User: The target is asparagine synthetase from Gammaproteobacteria, possibly just one domain of it.

Target sequence: MSRVHYFLIPFLIQLAACQTLGEHTRAESLENILRSYEASIRWTSGQQAYNFLPPDHKDKEYKPVSKNIRVTHYEVVQGPTMLGEDKAIQTAVIQYVLQDSQILKEIIDKQEWRYDEEGEVWHLYSPVPTFN

Starting antibody Fv, numbered sequentially along each chain: VH: QVQLQQSGADLVRPGASVKLSCTASGFTLNNVLLHWVKQRPEQGLEWIGRIIPDLNIIKYAPKFQDKATLTADTSSNTAYLQLSSLTSEDTAVYYCGRVSTDPSWGQGTTLTVSS VL: DIVMTQSQKLMSTSVGDRVSITCKASQIVGDLLAWYQQKPGQSPKPLIYLATNRHTGVPDRFTGSGSGTDFTLTINNVQSDDLADYFCLQTRSPPLTFGAGTKLELK

Folding the sequences together gives this model.
Amino acid sequence: MSRVHYFLIPFLIQLAACQTLGEHTRAESLENILRSYEASIRWTSGQQAYNFLPPDHKDKEYKPVSKNIRVTHYEVVQGPTMLGEDKAIQTAVIQYVLQDSQILKEIIDKQEWRYDEEGEVWHLYSPVPTFN
Amino acid sequence: QVQLQQSGADLVRPGASVKLSCTASGFTLNNVLLHWVKQRPEQGLEWIGRIIPDLNIIKYAPKFQDKATLTADTSSNTAYLQLSSLTSEDTAVYYCGRVSTDPSWGQGTTLTVSS
Amino acid sequence: DIVMTQSQKLMSTSVGDRVSITCKASQIVGDLLAWYQQKPGQSPKPLIYLATNRHTGVPDRFTGSGSGTDFTLTINNVQSDDLADYFCLQTRSPPLTFGAGTKLELK
Repeated sequence: MSRVHYFLIPFLIQLAACQTLGEHTRAESLENILRSYEASIRWTSGQQAYNFLPPDHKDKEYKPVSKNIRVTHYEVVQGPTMLGEDKAIQTAVIQYVLQDSQILKEIIDKQEWRYDEEGEVWHLYSPVPTFN
Repeated sequence: QVQLQQSGADLVRPGASVKLSCTASGFTLNNVLLHWVKQRPEQGLEWIGRIIPDLNIIKYAPKFQDKATLTADTSSNTAYLQLSSLTSEDTAVYYCGRVSTDPSWGQGTTLTVSS
Repeated sequence: DIVMTQSQKLMSTSVGDRVSITCKASQIVGDLLAWYQQKPGQSPKPLIYLATNRHTGVPDRFTGSGSGTDFTLTINNVQSDDLADYFCLQTRSPPLTFGAGTKLELK
């Protein structure tokens, strides 16, 4: 009689725990992607940053990065801030040098990230910054 | 011709508040970091904080979080430093400036807090 | 907070000398270090960025060196116009922090 009801109660608790674990995994995935994105800006002067765009955006938005550019600093100044479960925003300051003129420059990068449920991966939906 | 013009010297009493200004010419306060620095007589420089004026993104040094308020009005190309609950410790020269890129500093504003 | 230490507060020199002003960071700042010059009654003037690069208009007798935590500003062939306070500044992480300064004066 009542033994079926006891099994339903544990099942509902397991569903809540799986949902909570999924939320932590998505947040951990965002942290990992943002760290990898920073590295792509720092180490490749943004050349590898285009790999973070959605697959259908990469070839259309690609711009070659000048050899005259060296990124010297990347700092997150706001965020990441989740907007719902599948969108995040952050702002970073990027400093770089024009090597031929020794001019130090600074840009502000406003980033939008969206989670792809099917691929289980975050993509960059804002432009990759141009270093001029 | 890049310049930061700061408001003139001010003499104020303890407990008051003051608002110091910093107006840019030759560049706009859009998409820049603008820094504020305190220098007491015969002492070094202390970083108060920075603002990204058009985004209103502000970072304070912990020492100044309850003392200073950074604001900006991009339509007048002017940034502001407000200091509250003034004491003799606030007597200093205050600078606004760009620190990393195209560094330029205002001429400084001398604030004297005295009875 | 990253503490910037300039161990020499005052240095006496003569025109034509070579002087070295040191700055030590309490944590690694890489090359995100600047040097500033300040004369009495004036705002700070930038000299060096990224530890070793001279700003436009700075004479080549000013040389920045070092990386990581230990930095040096060297002034070769000191001129009377070089008598000033010299500050290092780290820009690696907020709060941005200055050294206490080294005053260079003429004997």

Reply: Every structure and every effect on binding here is a computed prediction, not a measurement.

User: The first candidate is light P94V, in CDR-L3, where the proline rests against target E75. Is it predicted to improve on the starting design?

Reply: No, the two are roughly equal, so the start remains the reference. Valine finds no steady contact, and light Y49 stops packing against target Q102. Neither contact seems essential here.

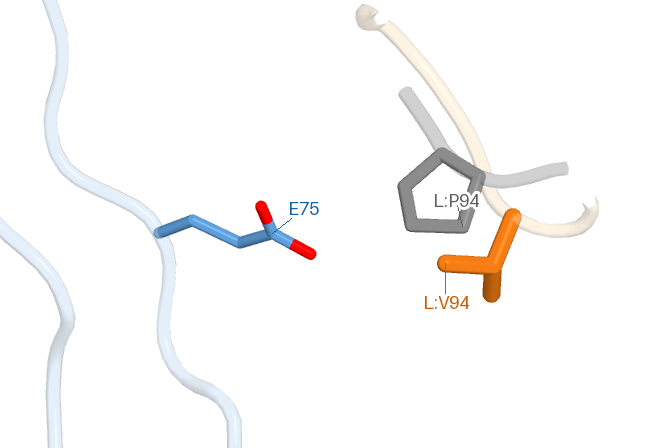
Light P94V beside target E75, with the old side chain in gray, the new one in orange and target residues in blue. Each close-up shows one of several predicted models, with close polar atoms joined by dashes; the text goes by what most predictions agree on, which may be fewer bonds.

User: Light L32, in CDR-L1, packs against target H73. Is predicted binding stronger or weaker with L32V?

Reply: Weaker, so proceed with the leucine. Valine makes no lasting contact, and heavy T101 loses its hydrogen bond to the backbone of target L104. The shorter side chain probably cannot reach the histidine ring.

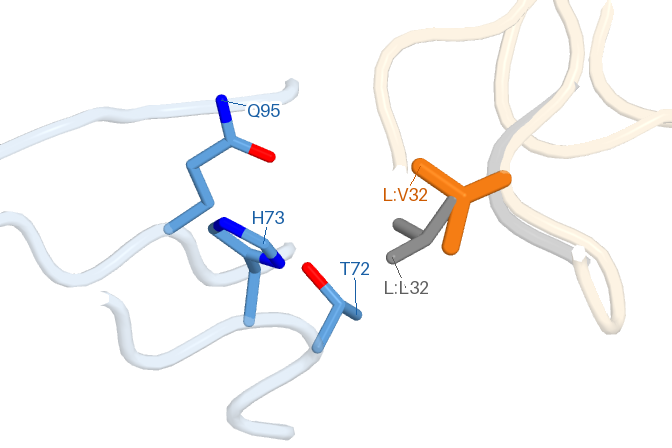
Light L32V with target T72, H73 and Q95.

User: Next is heavy N31L/T101E. N31, in CDR-H1, only grazes target I108, while T101, in CDR-H3, hydrogen-bonds to the backbone of target L104. Should this candidate bind worse than the reference?

Reply: No, it is predicted to bind better, and it becomes the reference. Heavy L31 settles against target I108, and heavy E101 lies along target K105 and hydrogen-bonds to the backbone of E106. Heavy S100 also gains packing with target E106, while light Y49 loses its packing with Q102. Leucine suits a nonpolar neighbor and glutamate a positive one, but this pair alone cannot show which swap matters.

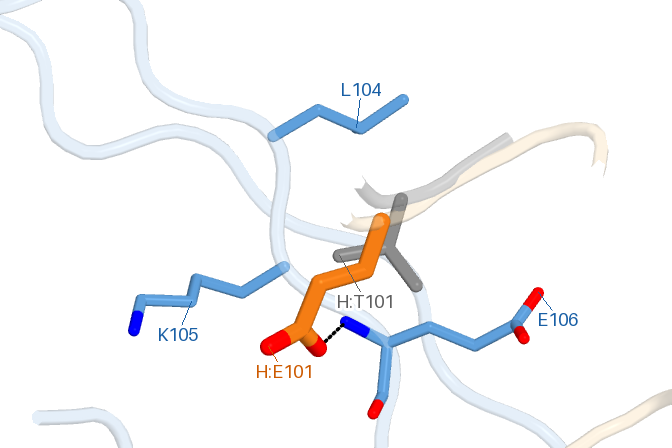
Heavy T101E with target L104, K105 and E106.

User: Heavy I52, in CDR-H2, packs against target I108, and light D31, in CDR-L1, just brushes target R70. Evaluate heavy I52Q with light D31L: is the prediction better, worse or equivalent?

Reply: Far worse, and both swaps are dropped. The model cannot place this antibody on the target with confidence, so there are no new contacts to trust. Putting a polar amide at a hydrophobic contact and removing a negative charge near an arginine could each hurt, and their effects cannot be separated.

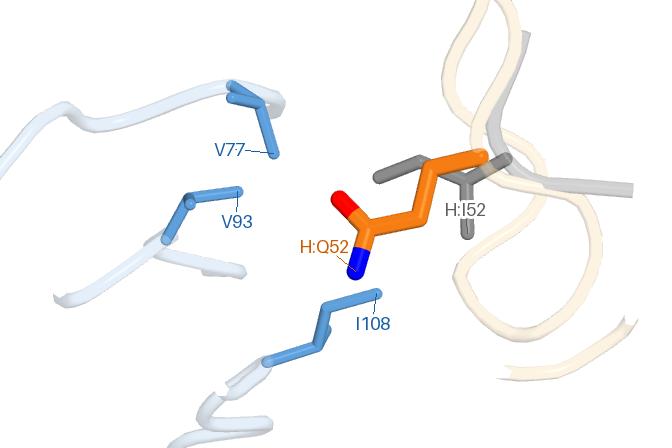
Heavy I52Q, laid onto the earlier design's pose, with target V77, V93 and I108.

User: Heavy S100, in CDR-H3, hydrogen-bonds to target Q95 and E106 and also packs against the latter. Which better describes the S100V prediction, a stronger binder or a weaker one?

Reply: A stronger binder, and the new reference. Valine gives up those hydrogen bonds but fits against target Q95, L104 and E106, while the backbone of light R92 gains a hydrogen bond to target H73. Filling this space is apparently worth more than the hydroxyl. Even polar residues such as glutamine and glutamate have carbon stems that a nonpolar side chain can lean on.

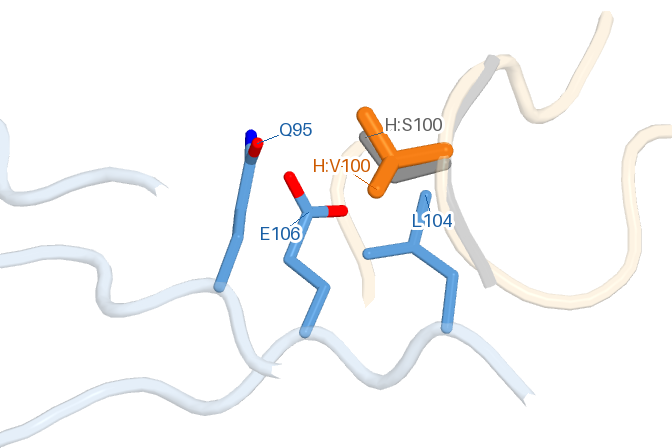
Heavy S100V with target Q95, L104 and E106.

User: In this reference, light D31 forms a salt bridge with target R70. Is D31E predicted to be an improvement?

Reply: Yes, an improvement, and it is carried forward. Glutamate forms the same salt bridge, so the contacts alone do not explain the gain. Its extra methylene may let the charges meet at a more comfortable angle.

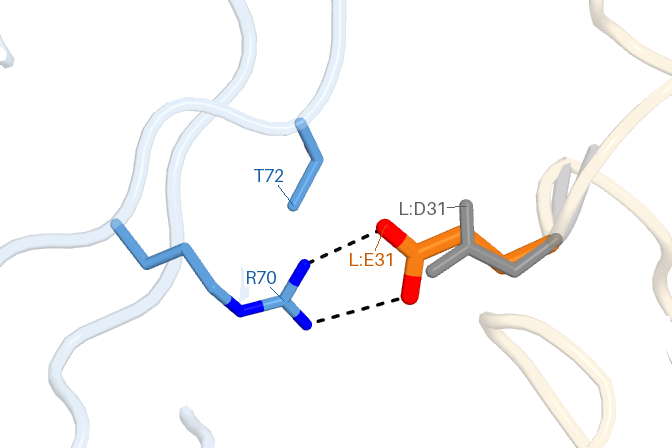
Light D31E with target R70 and T72.

User: Back to light P94, which still sits against target E75. Pick the word for the expected binding of P94I: stronger or weaker?

Reply: Weaker, so the proline stays. Isoleucine hardly reaches target E75. Valine also gave up this contact, with no clear cost in the starting design, so that loss is not the whole explanation. The bulkier isoleucine may fit the loop less well.

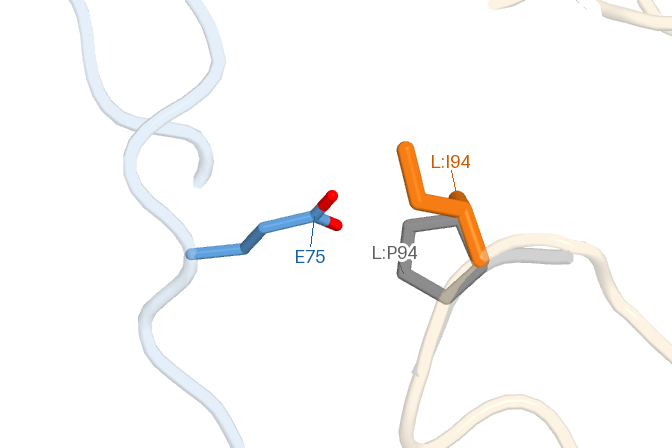
Light P94I beside target E75.

User: Heavy L55, in CDR-H2, lies against target K110. Should L55Y bind worse than the reference?

Reply: No, it is predicted to bind about the same, and the leucine is retained. Tyrosine keeps the contact with target K110 and extends to I108. The position seems to have room for a ring without benefiting from it.

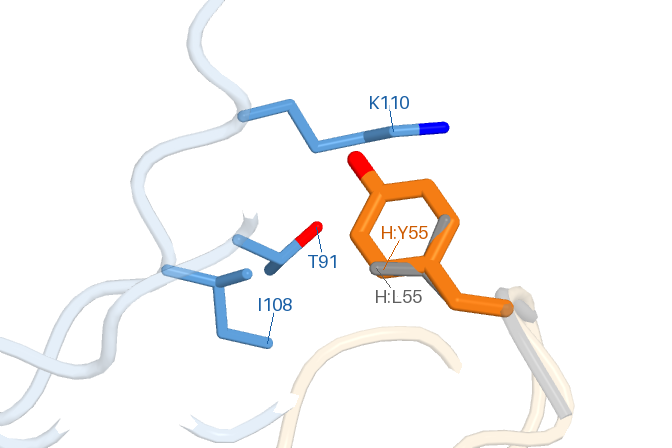
Heavy L55Y with target T91, I108 and K110.

User: Now evaluate light L32R, replacing the leucine that packs against target H73. Is it modelled as better, worse or equivalent?

Reply: Worse, so the reference stands. Arginine still packs against target H73 and adds a hydrogen bond to the backbone of T72. Elsewhere, heavy E101 gains a salt bridge with target K105, but the backbone of light R92 loses its bond to H73. Taken with the valine result, this suggests the site prefers an uncharged side chain of about leucine's reach.

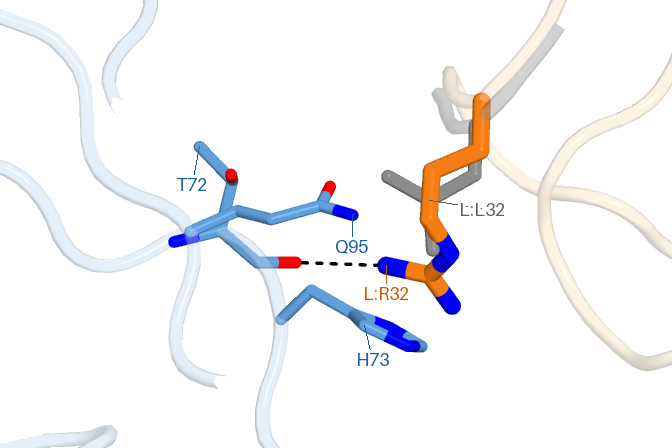
Light L32R with target T72, H73 and Q95.

User: Heavy L31 packs against target I108. Is L31D predicted to be a stronger binder or a weaker one?

Reply: Neither; it comes out equivalent, and the leucine remains. Aspartate makes only glancing contact with target I108, so this packing appears dispensable. That hints that T101E supplied most of the earlier gain from heavy N31L/T101E, although it was never tried alone.

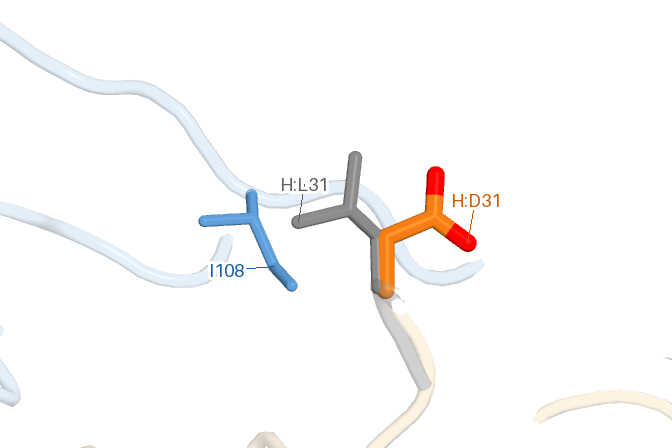
Heavy L31D beside target I108.

User: Light R92, in CDR-L3, hydrogen-bonds to target H73 through its backbone. Is R92K expected to improve on the reference?

Reply: No, it is roughly equal and is not adopted. Lysine preserves the hydrogen bond, which makes sense for a bond that comes from the main chain, and it keeps the positive charge as well.

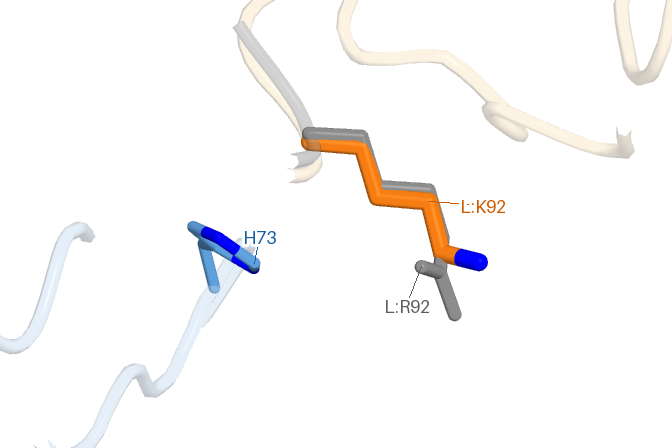
Light R92K beside target H73.

User: Light Y49, a framework residue, hydrogen-bonds to the backbone of target Q102 and packs against L104. Is predicted binding stronger or weaker with Y49S?

Reply: Neither; it is about equal, and the tyrosine stays. Serine loses the hydrogen bond but still touches target L104. Meanwhile, light L50 picks up packing with target V97, light N53 packs against Q102, and heavy E101 forms a salt bridge with K105. These adjustments may make up for the missing ring.

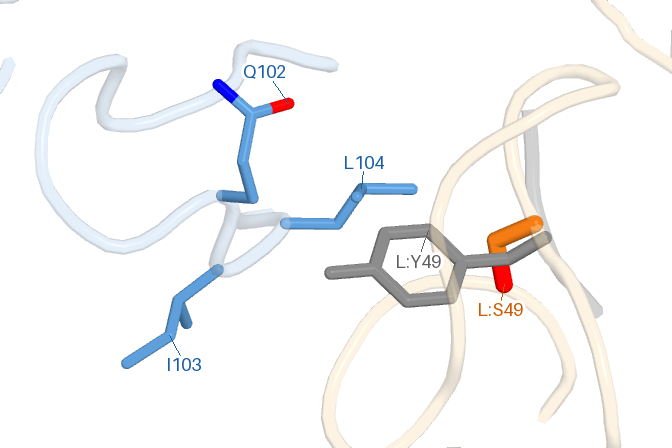
Light Y49S with target Q102, I103 and L104.

User: Heavy R50, in CDR-H2, forms a salt bridge with target E75, and light E31 forms one with target R70. Should heavy R50F with light E31D bind worse than the reference?

Reply: Yes, the prediction is worse, and neither swap is kept. Phenylalanine packs against target V77, leaving heavy K59 to pair with E75. Light D31 still bridges to target R70, and light L50 gains contact with V97. Losing the arginine may be costly, but this candidate also undoes the favorable light D31E swap, which could account for the drop by itself.

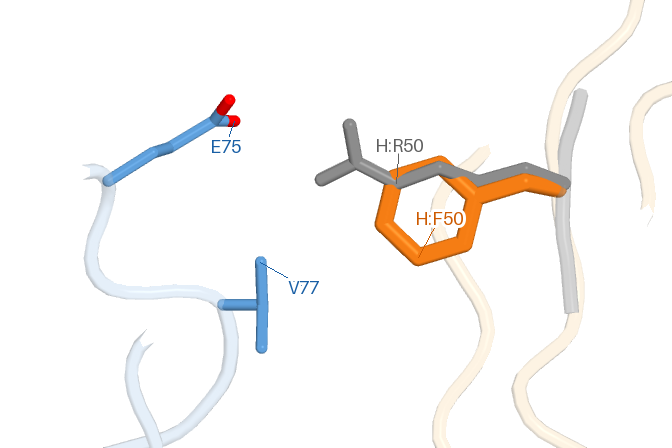
Heavy R50F with target E75 and V77.

User: Take heavy R50N with light R92Y, changing the arginine paired with target E75 and the one whose backbone bonds to target H73. Is this computed to be better, worse or equivalent?

Reply: Worse, so the reference holds. Heavy N50 has no stable contact with the target, whereas light Y92 keeps the backbone hydrogen bond. The missing salt bridge is the likelier cause, since asparagine is short and neutral, though a cost from the tyrosine cannot be excluded.

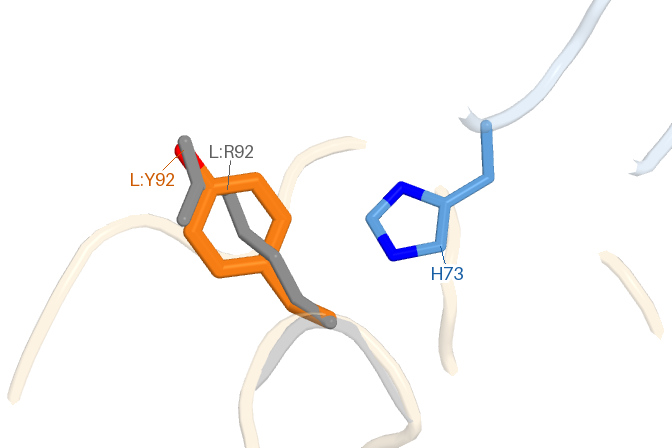
Light R92Y beside target H73.

User: Which design is best overall, and what does this target want from a binder?

Reply: The best carries heavy N31L/S100V/T101E and light D31E. It is predicted to bind far better than the start, with a confidently modelled interface.

Final sequence: VH: QVQLQQSGADLVRPGASVKLSCTASGFTLNLVLLHWVKQRPEQGLEWIGRIIPDLNIIKYAPKFQDKATLTADTSSNTAYLQLSSLTSEDTAVYYCGRVVEDPSWGQGTTLTVSS VL: DIVMTQSQKLMSTSVGDRVSITCKASQIVGELLAWYQQKPGQSPKPLIYLATNRHTGVPDRFTGSGSGTDFTLTINNVQSDDLADYFCLQTRSPPLTFGAGTKLELK

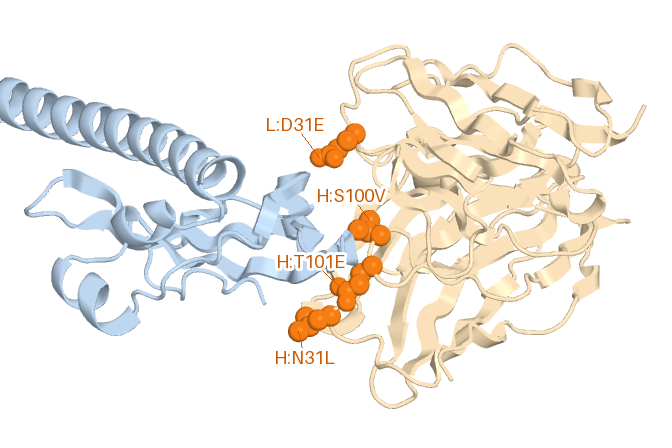
The whole final complex, with the target in pale blue, the binder in pale orange and the side chains that differ from the start as orange spheres.

The predictions favor nonpolar packing across the target's strands, supported by matched charges. Heavy L33, I52 and I57 together cover target V77, T91, V93 and I108, though only I52 was varied, and never alone. The clearest gains come from valine at heavy 100, filling the space by target Q95, L104 and E106, and from glutamate rather than aspartate at light 31, facing target R70. Glutamate at heavy 101 beside target K105 and arginine at heavy 50 opposite target E75 also look favorable, with the caveat that both were changed only alongside other swaps.

Light 32 does best with leucine against target H73, and light 94 is safest as proline. Heavy 31, heavy 55 and light 49 each tolerate a quite different side chain, and light 92 accepts lysine.

The predictions argue against shortening or charging light 32, against isoleucine at light 94, and against combining a polar heavy 52 with a nonpolar light 31. They also caution against choosing a swap just because it adds contacts, since larger side chains at heavy 55 and light 32 reach more of the target with no predicted benefit.